# Substitutions in a minibinder against an ArsR family regulator

The target is a putative ArsR family transcriptional regulator from Actinomycetes.

Target sequence: MTDRPPPRTDCCAPRNTELMPGDRASTLAALFKALADPSRVRLLSYLASARGGTVCACHLPGELGISQPTLSHHLKKLVDAGIITREQRGRWAHYAVVPERLDLARTYLGESLNTSPDDSRPT

Starting binder: SSEDDEKILDLAVEVARKALERKESGSVSLEDVQEEAKELAKELGVDSEAIAAGVAVVVYYYLNS

Predicted complex (target, then binder):
């Protein structure tokens, strides 16, 4: 198999991912900021490990040892960041983690760690 | 600001790099990652221990996924 370069127009065009767009950086930073509270960290960890994929709000205060108003505040912060979803099912809301939102951070970290100084390519 | 956002992203990468190095040398706990994130936050000018803790959680899940 020959390893010839592609046509000039393809190889010379910059990729958007080579220059991080400001909205990607803001989105990623918002994910980390949404987890800037120990209670929100514990809450996300509990939701991420829950069997069945969704968790009823009625069980959360007892499991986390926090008041209902405090819980509602933290859930809203996570929903607003797109990290979890909320669905009202009768009297109680149900919550689930949005793995695709967390994948944004995983993809960024994977890209950044695979670009080590010792693993550089000729320019 | 976009400068503050970039510092947070730089923090996440450095925390992940350090935690990966530690994991390759042995085991790493979430608590280890959180302590490392706090120290790196000071070096990188991220003036929030809470943000450092959030970064550590995401990095820890990255390493274990």
């Amino acid at each position: 198999m020959t390893d010839r370069p592609p046509p000039r127009t393809d190889c010379c065009a910059p990729r958007n991912t080579e220059l991080m767009p400001g909205d990607r950086a803001s989105t990623l930073a918002a994910l980390f900021k949404a987890l800037a509270d120990p209670s929100r960290v514990r809450l996300l960890s509990y939701l991420a490990s829950a069997r069945g994929g969704t968790v009823c709000a009625c069980h959360l205060p007892g499991e986390l040892g926090i008041s209902q108003p405090t819980l509602s505040h933290h859930l809203k912060k996570l929903v607003d960041a797109g990290i979890i979803t909320r669905e009202q099912r009768g009297r109680w809301a149900h919550y689930a983690v949005v793995p695709e939102r967390l994948d944004l951070a995983r993809t960024y970290l994977g890209e950044s760690l695979n670009t080590s100084p010792d693993d550089s390519r000729p320019t | 600001s976009s400068e503050d956002d970039e510092k947070i992203l730089d923090l996440a990468v450095e925390v992940a790099r350090k935690a990966l190095e530690r994991k390759e040398s042995g085991s790493v706990s979430l608590e280890d990652v959180q302590e490392e994130a706090k120290e790196l936050a000071k070096e990188l000018g991220v003036d929030s221990e809470a943000i450092a803790a959030g970064v550590a959680v995401v990095v820890y899940y990255y390493l274990n996924s």

Nothing here is measured in an experiment: both the structures and the effects on binding are computational predictions.

1. Binder Val59 only grazes target Leu109, as binder Ser65 does target Arg106. What do V59I and S65E do? Prediction: the mutant comes out behind the starting design. Ile59 packs against Leu109 and Glu65 forms a salt bridge with Arg106, but binder Tyr62 loses target Leu109, Gly110 and Leu113, which may outweigh both gains.

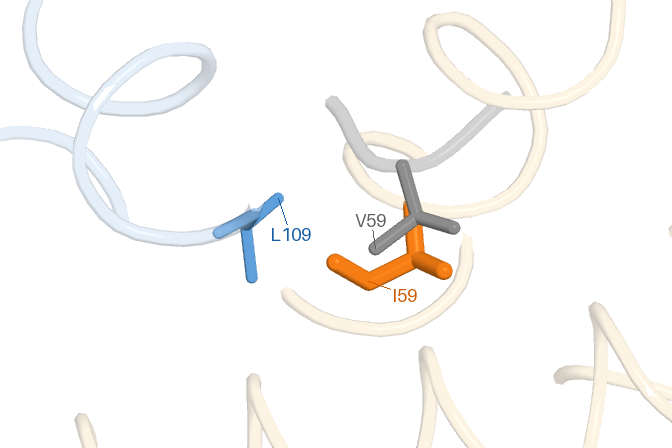
V59I beside target Leu109, with the old side chain gray, the new one orange and the target blue. The close-ups each come from a single predicted structure, whose polar contacts are dashed; the description keeps to bonds found in a majority of the models.

2. On the binder's third helix, Gly54 brushes target Phe32 and Leu35, while Tyr62 lies against target Arg106, Leu109, Gly110 and Leu113. How do G54Q and Y62F fare? Prediction: affinity falls relative to the starting design. The mutant cannot be placed reliably, so there are no contacts to explain why.

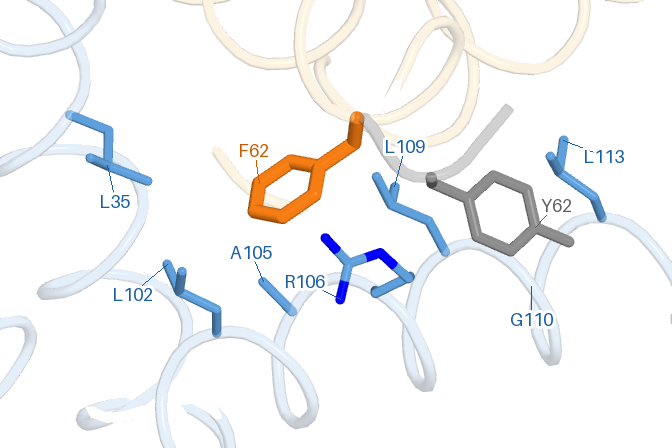
Y62F among target Arg106, Leu109, Gly110 and Leu113.

3. Binder Ile51 touches target Ala36, and nearby Gly54 scarcely reaches target Phe32 and Leu35. What follows from I51M with G54A? Prediction: affinity rises, and this mutant becomes the running best. Met51 spans target Phe32, Lys33 and Ala36, and Ala54 rests on Leu35. A flexible chain and an added methyl probably fill this largely nonpolar patch better, though their shares cannot be separated.

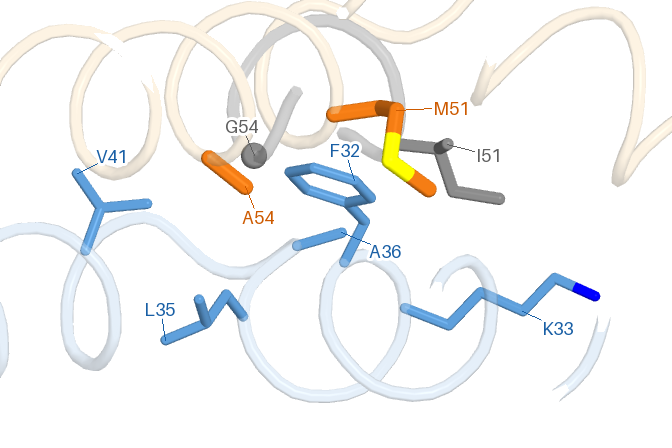
I51M and G54A with target Phe32, Lys33, Leu35 and Ala36.

4. On the binder's first helix, Asp5 touches target Ala29 and forms a salt bridge with target Lys33; Asp10 has no lasting contact. What about D5Y and D10Y? Prediction: binding weakens greatly. Tyr5 keeps Ala29 and Tyr10 reaches target Arg121 and Pro122, but Lys33 loses both the bridge and its contact with binder Ile8. Touching the target's tail seems poor compensation.

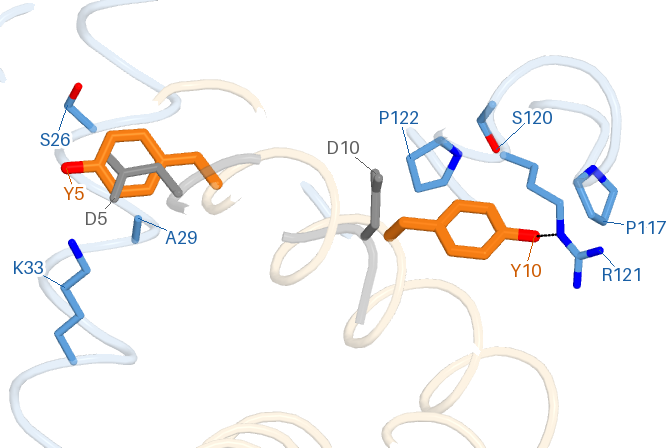
D5Y and D10Y with target Ala29, Lys33, Arg121 and Pro122.

5. Binder Val55 meets target Phe32, and binder Tyr61 meets target Ala48 and Leu102. Where do V55F and Y61F leave the design? Prediction: far behind the running best, with no dependable binding geometry. A ring at position 55 may crowd Phe32, although the missing tyrosine hydroxyl could also matter.

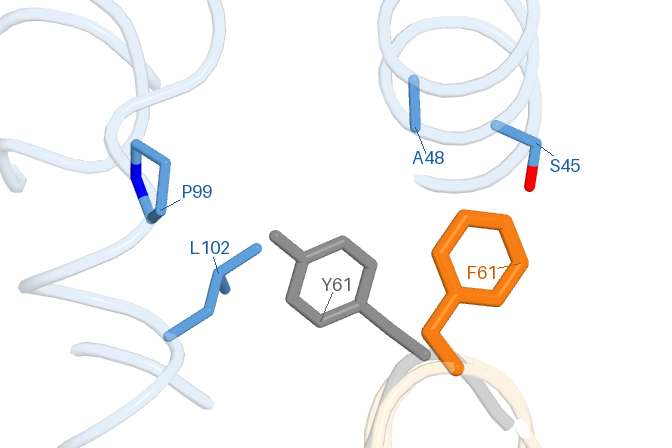
Y61F near target Ser45, Ala48, Pro99 and Leu102.

6. Binder Ile8 leans on target Phe32 and Lys33, and binder Tyr62 on target Arg106 and Leu109. What is the effect of I8R with Y62L? Prediction: affinity falls steeply, and the complex is uncertain. Arginine would put a positive charge near Lys33, and leucine offers less surface than tyrosine; either could hurt.

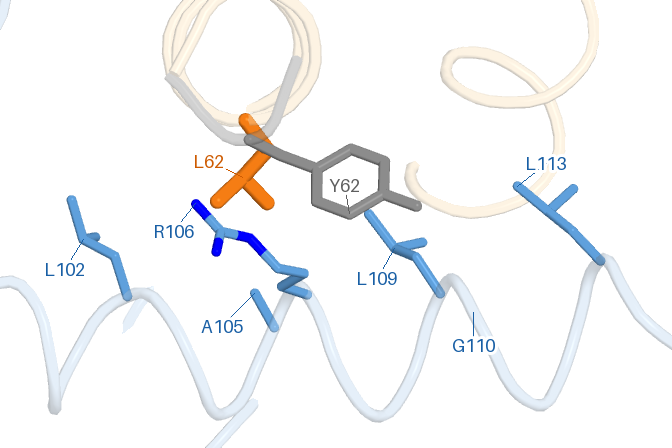
Y62L facing target Arg106, Leu109, Gly110 and Leu113.

7. Binder Leu9 sits among target Ala25, Leu28, Phe32 and Tyr108, while binder Ala16 touches target Leu109. How do L9F and A16I compare? Prediction: the mutant comes out far behind. Phe9 trades Phe32 and Tyr108 for target Arg24 and Ser112, and Ile16 switches to target Leu113. Binder Val13 also loses Tyr108, suggesting that the added bulk shifts the first helix.

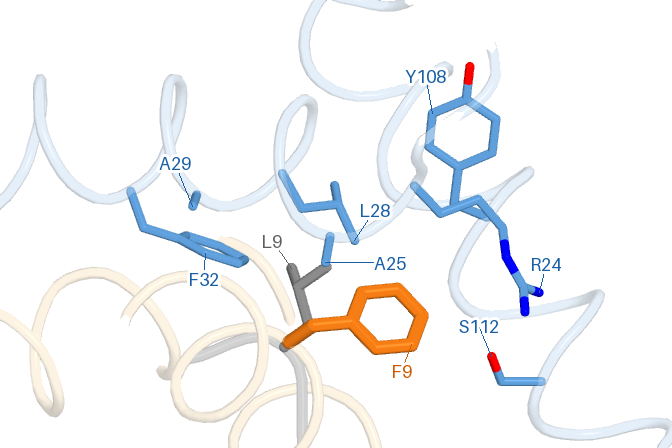
L9F with target Arg24, Leu28, Phe32, Tyr108 and Ser112.

8. Binder Ala12 rests on target Phe32, and binder Arg17 on target Leu113. What happens with A12G and R17H? Prediction: binding weakens sharply. His17 keeps Leu113, but Gly12 loses Phe32 and only skims target Leu109. Glycine removes a packing methyl and tends to destabilize helices, a plausible cause, though histidine may contribute.

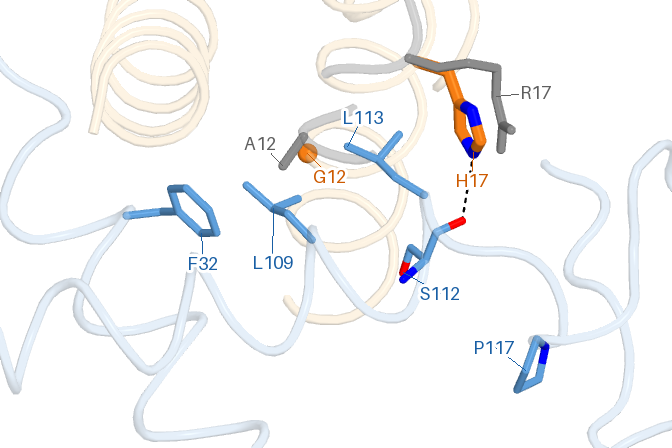
A12G and R17H with target Phe32, Leu109 and Leu113.

9. Binder Glu14 makes no consistent target contact, whereas binder Ala54 touches target Leu35. Which way do E14Q and A54Y move affinity? Prediction: it falls a long way. No reliable complex emerges, perhaps because tyrosine needs much more room than position 54 offers.

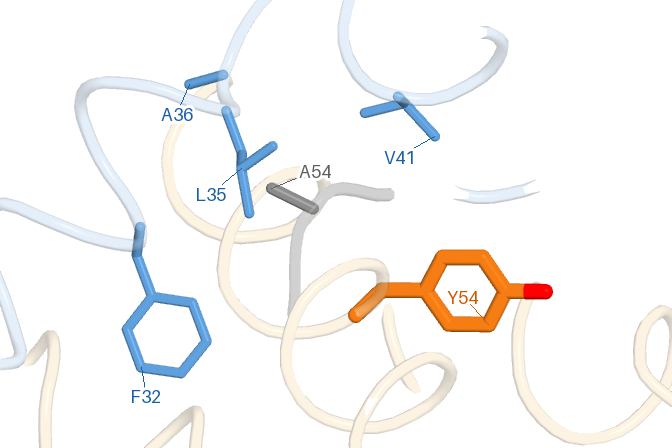
A54Y laid onto the earlier design's pose, near target Phe32, Leu35, Ala36 and Val41.

10. Binder Arg17 contacts target Leu113, and binder Ala50 contacts target Ala36. What comes of R17H with A50L? Prediction: this mutant lands far behind the running best. Its placement is uncertain, so contacts cannot show which substitution is responsible.

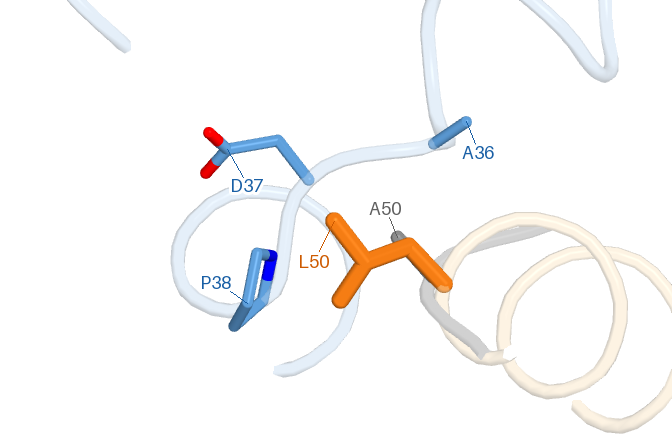
A50L overlaid on the earlier design's pose, beside target Ala36, Asp37 and Pro38.

11. Binder Met51 covers target Phe32, Lys33 and Ala36, next to binder Ala54 on target Leu35. How does the target receive M51W and A54W? Prediction: binding is much weaker, with no trustworthy arrangement of the two proteins. Two indole rings probably overfill this closely packed region.

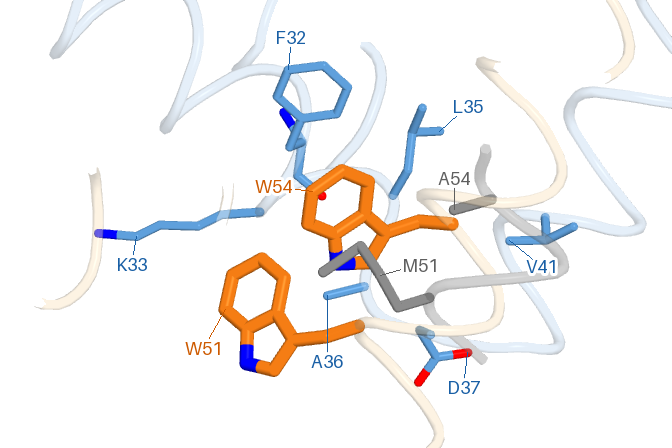
M51W and A54W with target Phe32, Lys33, Leu35 and Ala36.

12. Binder Ala12 and Met51 both touch target Phe32, and Met51 also reaches target Lys33 and Ala36. What do A12W and M51V bring? Prediction: a large fall in affinity, and no settled pose. Tryptophan may collide with Phe32, while valine lacks methionine's reach.

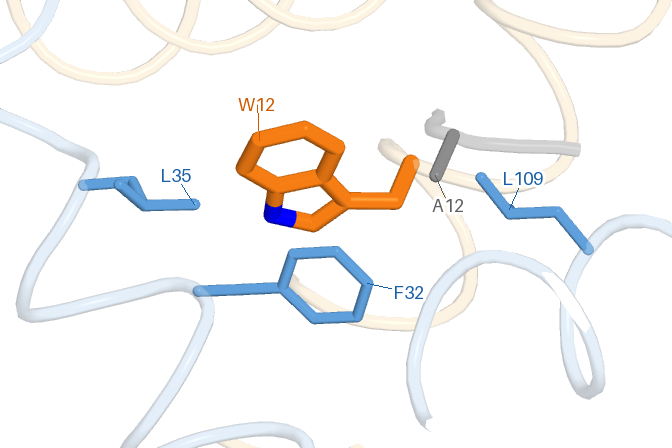
A12W near target Phe32, Leu35 and Leu109.

13. Binder Ala50 lies on target Ala36, and the binder's terminal Ser65 hydrogen-bonds to target Arg106. How does A50L fare with S65E? Prediction: the mutant comes out far behind. Leu50 adds target Pro38, but Glu65 holds no steady contact and binder Val57 loses target Val41. Those losses may cost more than the new packing supplies.

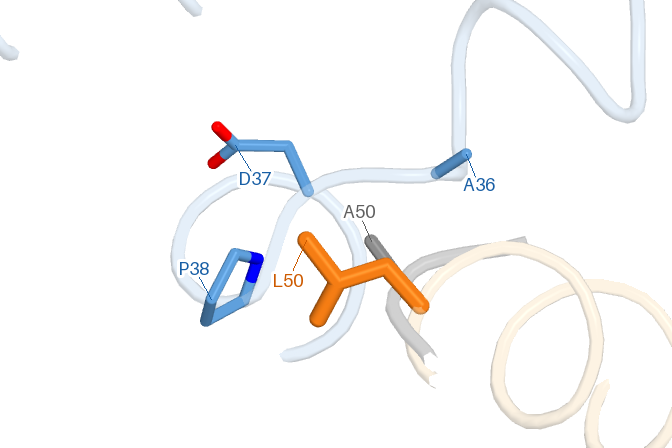
A50L beside target Ala36, Asp37 and Pro38.

14. Binder Asp5 touches target Ala29 and pairs with target Lys33, while binder Ala50 meets target Ala36. What about D5E with A50F? Prediction: affinity falls sharply. Glu5 keeps both partners and hydrogen-bonds to target Ser26, and Phe50 adds target Asp37 and Pro38. These added contacts do not explain the result.

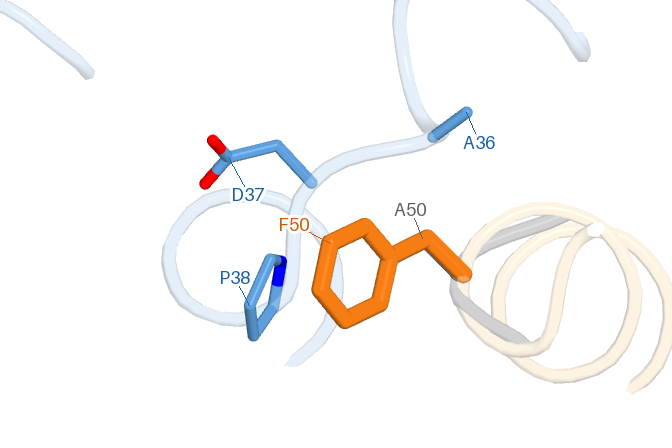
A50F beside target Ala36, Asp37 and Pro38.

15. Binder Ala54 sits against target Leu35, and binder Tyr61 against target Ala48 and Leu102. What do A54L and Y61F do to binding? Prediction: they weaken it greatly, leaving the pose in doubt. Crowding at position 54 is again plausible, but both mutants carrying Y61F also fare badly.

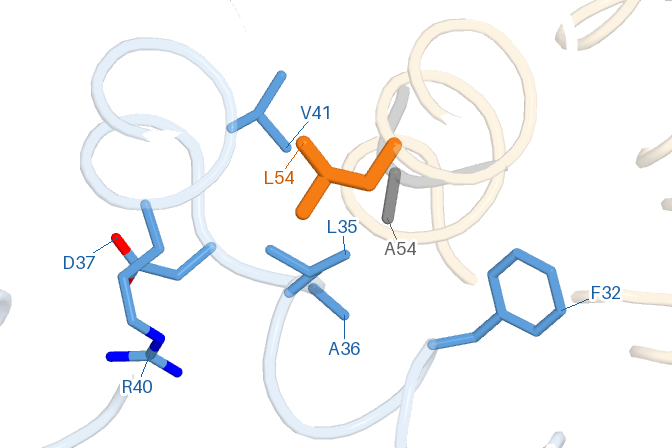
A54L laid onto the earlier design's pose, with target Phe32, Leu35, Ala36 and Val41.

16. Binder Ala50 touches target Ala36, and binder Ala53, a helical turn along, touches target Val41. Where do A50N and A53L lead? Prediction: the mutant comes out far ahead and becomes the running best. Asn50 keeps Ala36, while Leu53 spans target Pro38 and Val41. Binder Ala54 gains target Phe32 and Ala36, and binder Tyr61 hydrogen-bonds to target Asp103. Leucine's nonpolar reach may help seat the third helix, with asparagine suiting the interface edge, but neither is tested alone.

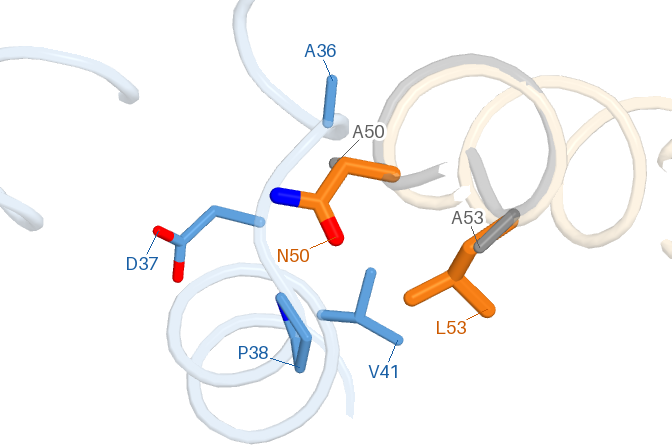
A50N and A53L with target Ala36, Pro38 and Val41, the old binder laid onto the new pose.

17. Binder Leu9 now nestles among target Met20, Ala25, Leu28, Phe32 and Tyr108, and binder Ala54 meets target Phe32, Leu35 and Ala36. What follows from L9K and A54V? Prediction: affinity falls far below that of the running best, and no convincing complex forms. Lysine would bring charge into a hydrophobic pocket, and branched valine may be too wide for its site.

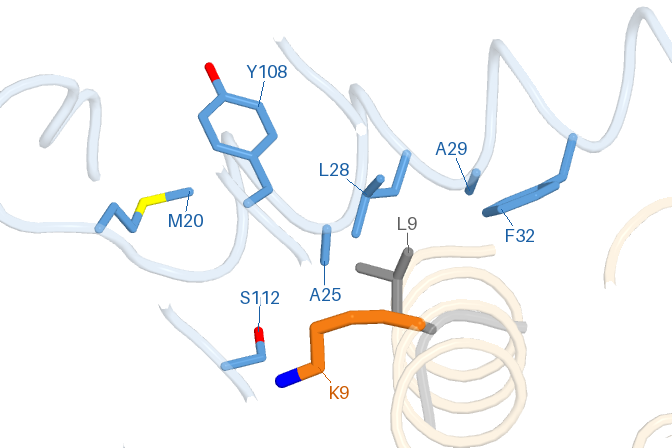
L9K among target Met20, Ala25, Leu28, Phe32 and Tyr108.

18. Binder Asn50 and Met51 share target Ala36, with Met51 extending to target Phe32 and Lys33. How do N50A and M51A compare? Prediction: the mutant is far behind, and cannot be positioned reliably. Earlier designs accommodate Ala50, which hints at the loss of methionine's packing, though asparagine may matter too.

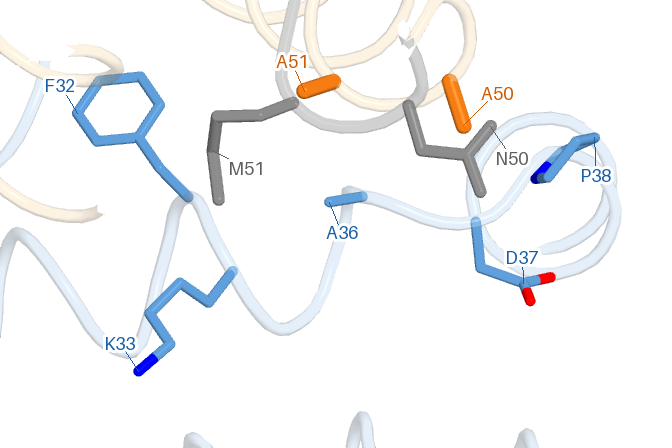
N50A and M51A with target Phe32, Lys33, Ala36 and Pro38.

19. Binder Met51 lies across target Phe32, Lys33 and Ala36, and binder Ser65 touches target Arg106. What is the effect of M51I with S65N? Prediction: binding weakens greatly. Ile51 misses Phe32, Asn65 has no stable partner, binder Ala54 loses Ala36, and binder Tyr61 loses target Leu102 and Asp103. The third helix appears to loosen, through either substitution or both.

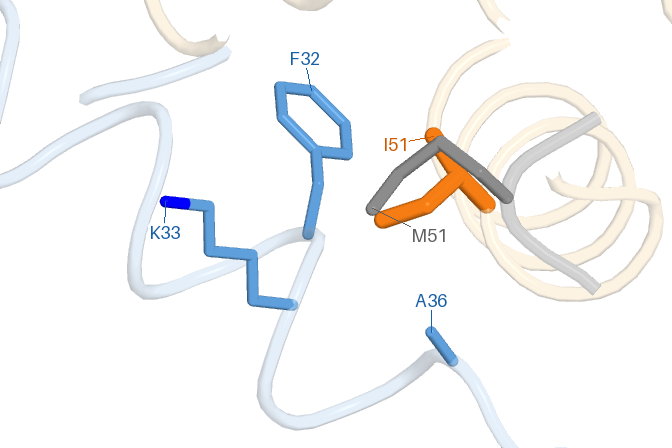
M51I next to target Phe32, Lys33 and Ala36.

The best design overall is mutant 16, which carries A50N, I51M, A53L and G54A. It comes out far ahead of the start in the prediction, and its interface is modelled with confidence.

Final binder: SSEDDEKILDLAVEVARKALERKESGSVSLEDVQEEAKELAKELGVDSENMALAVAVVVYYYLNS

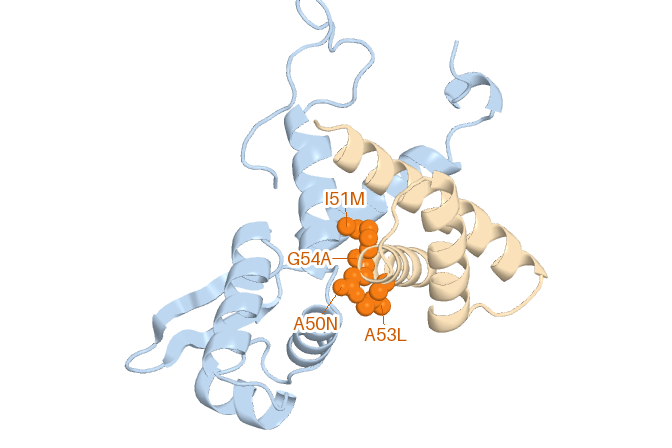
The final complex, with the target pale blue, the binder pale orange and the side chains that differ from the start as orange spheres.

What, then, does this target want? The predictions favor close nonpolar packing around target Phe32, supplied by binder Ile8, Leu9 and Ala12 on the first helix and Met51, Ala54, Val55 and Val58 on the third. They favor a long, flexible side chain at binder position 51, just a methyl at 12 and 54, and Leu53 against target Pro38 and Val41, accompanied by binder Asn50. Around this core, they favor keeping binder Asp5 paired with target Lys33, binder Tyr61 and Tyr62 along the target helix from Leu102 to Leu113, and binder Ser65 by target Arg106.

Because substitutions come in pairs, what to avoid is an inference. The predictions disfavor anything larger than alanine at binder position 54, bulky hydrophobic residues at 50, aromatic rings at 9, 12, 51 or 55, positive charge at 8 or 9, and shorter side chains at 12 or 51. Extra contacts alone do not ensure higher predicted affinity, especially when they displace existing ones.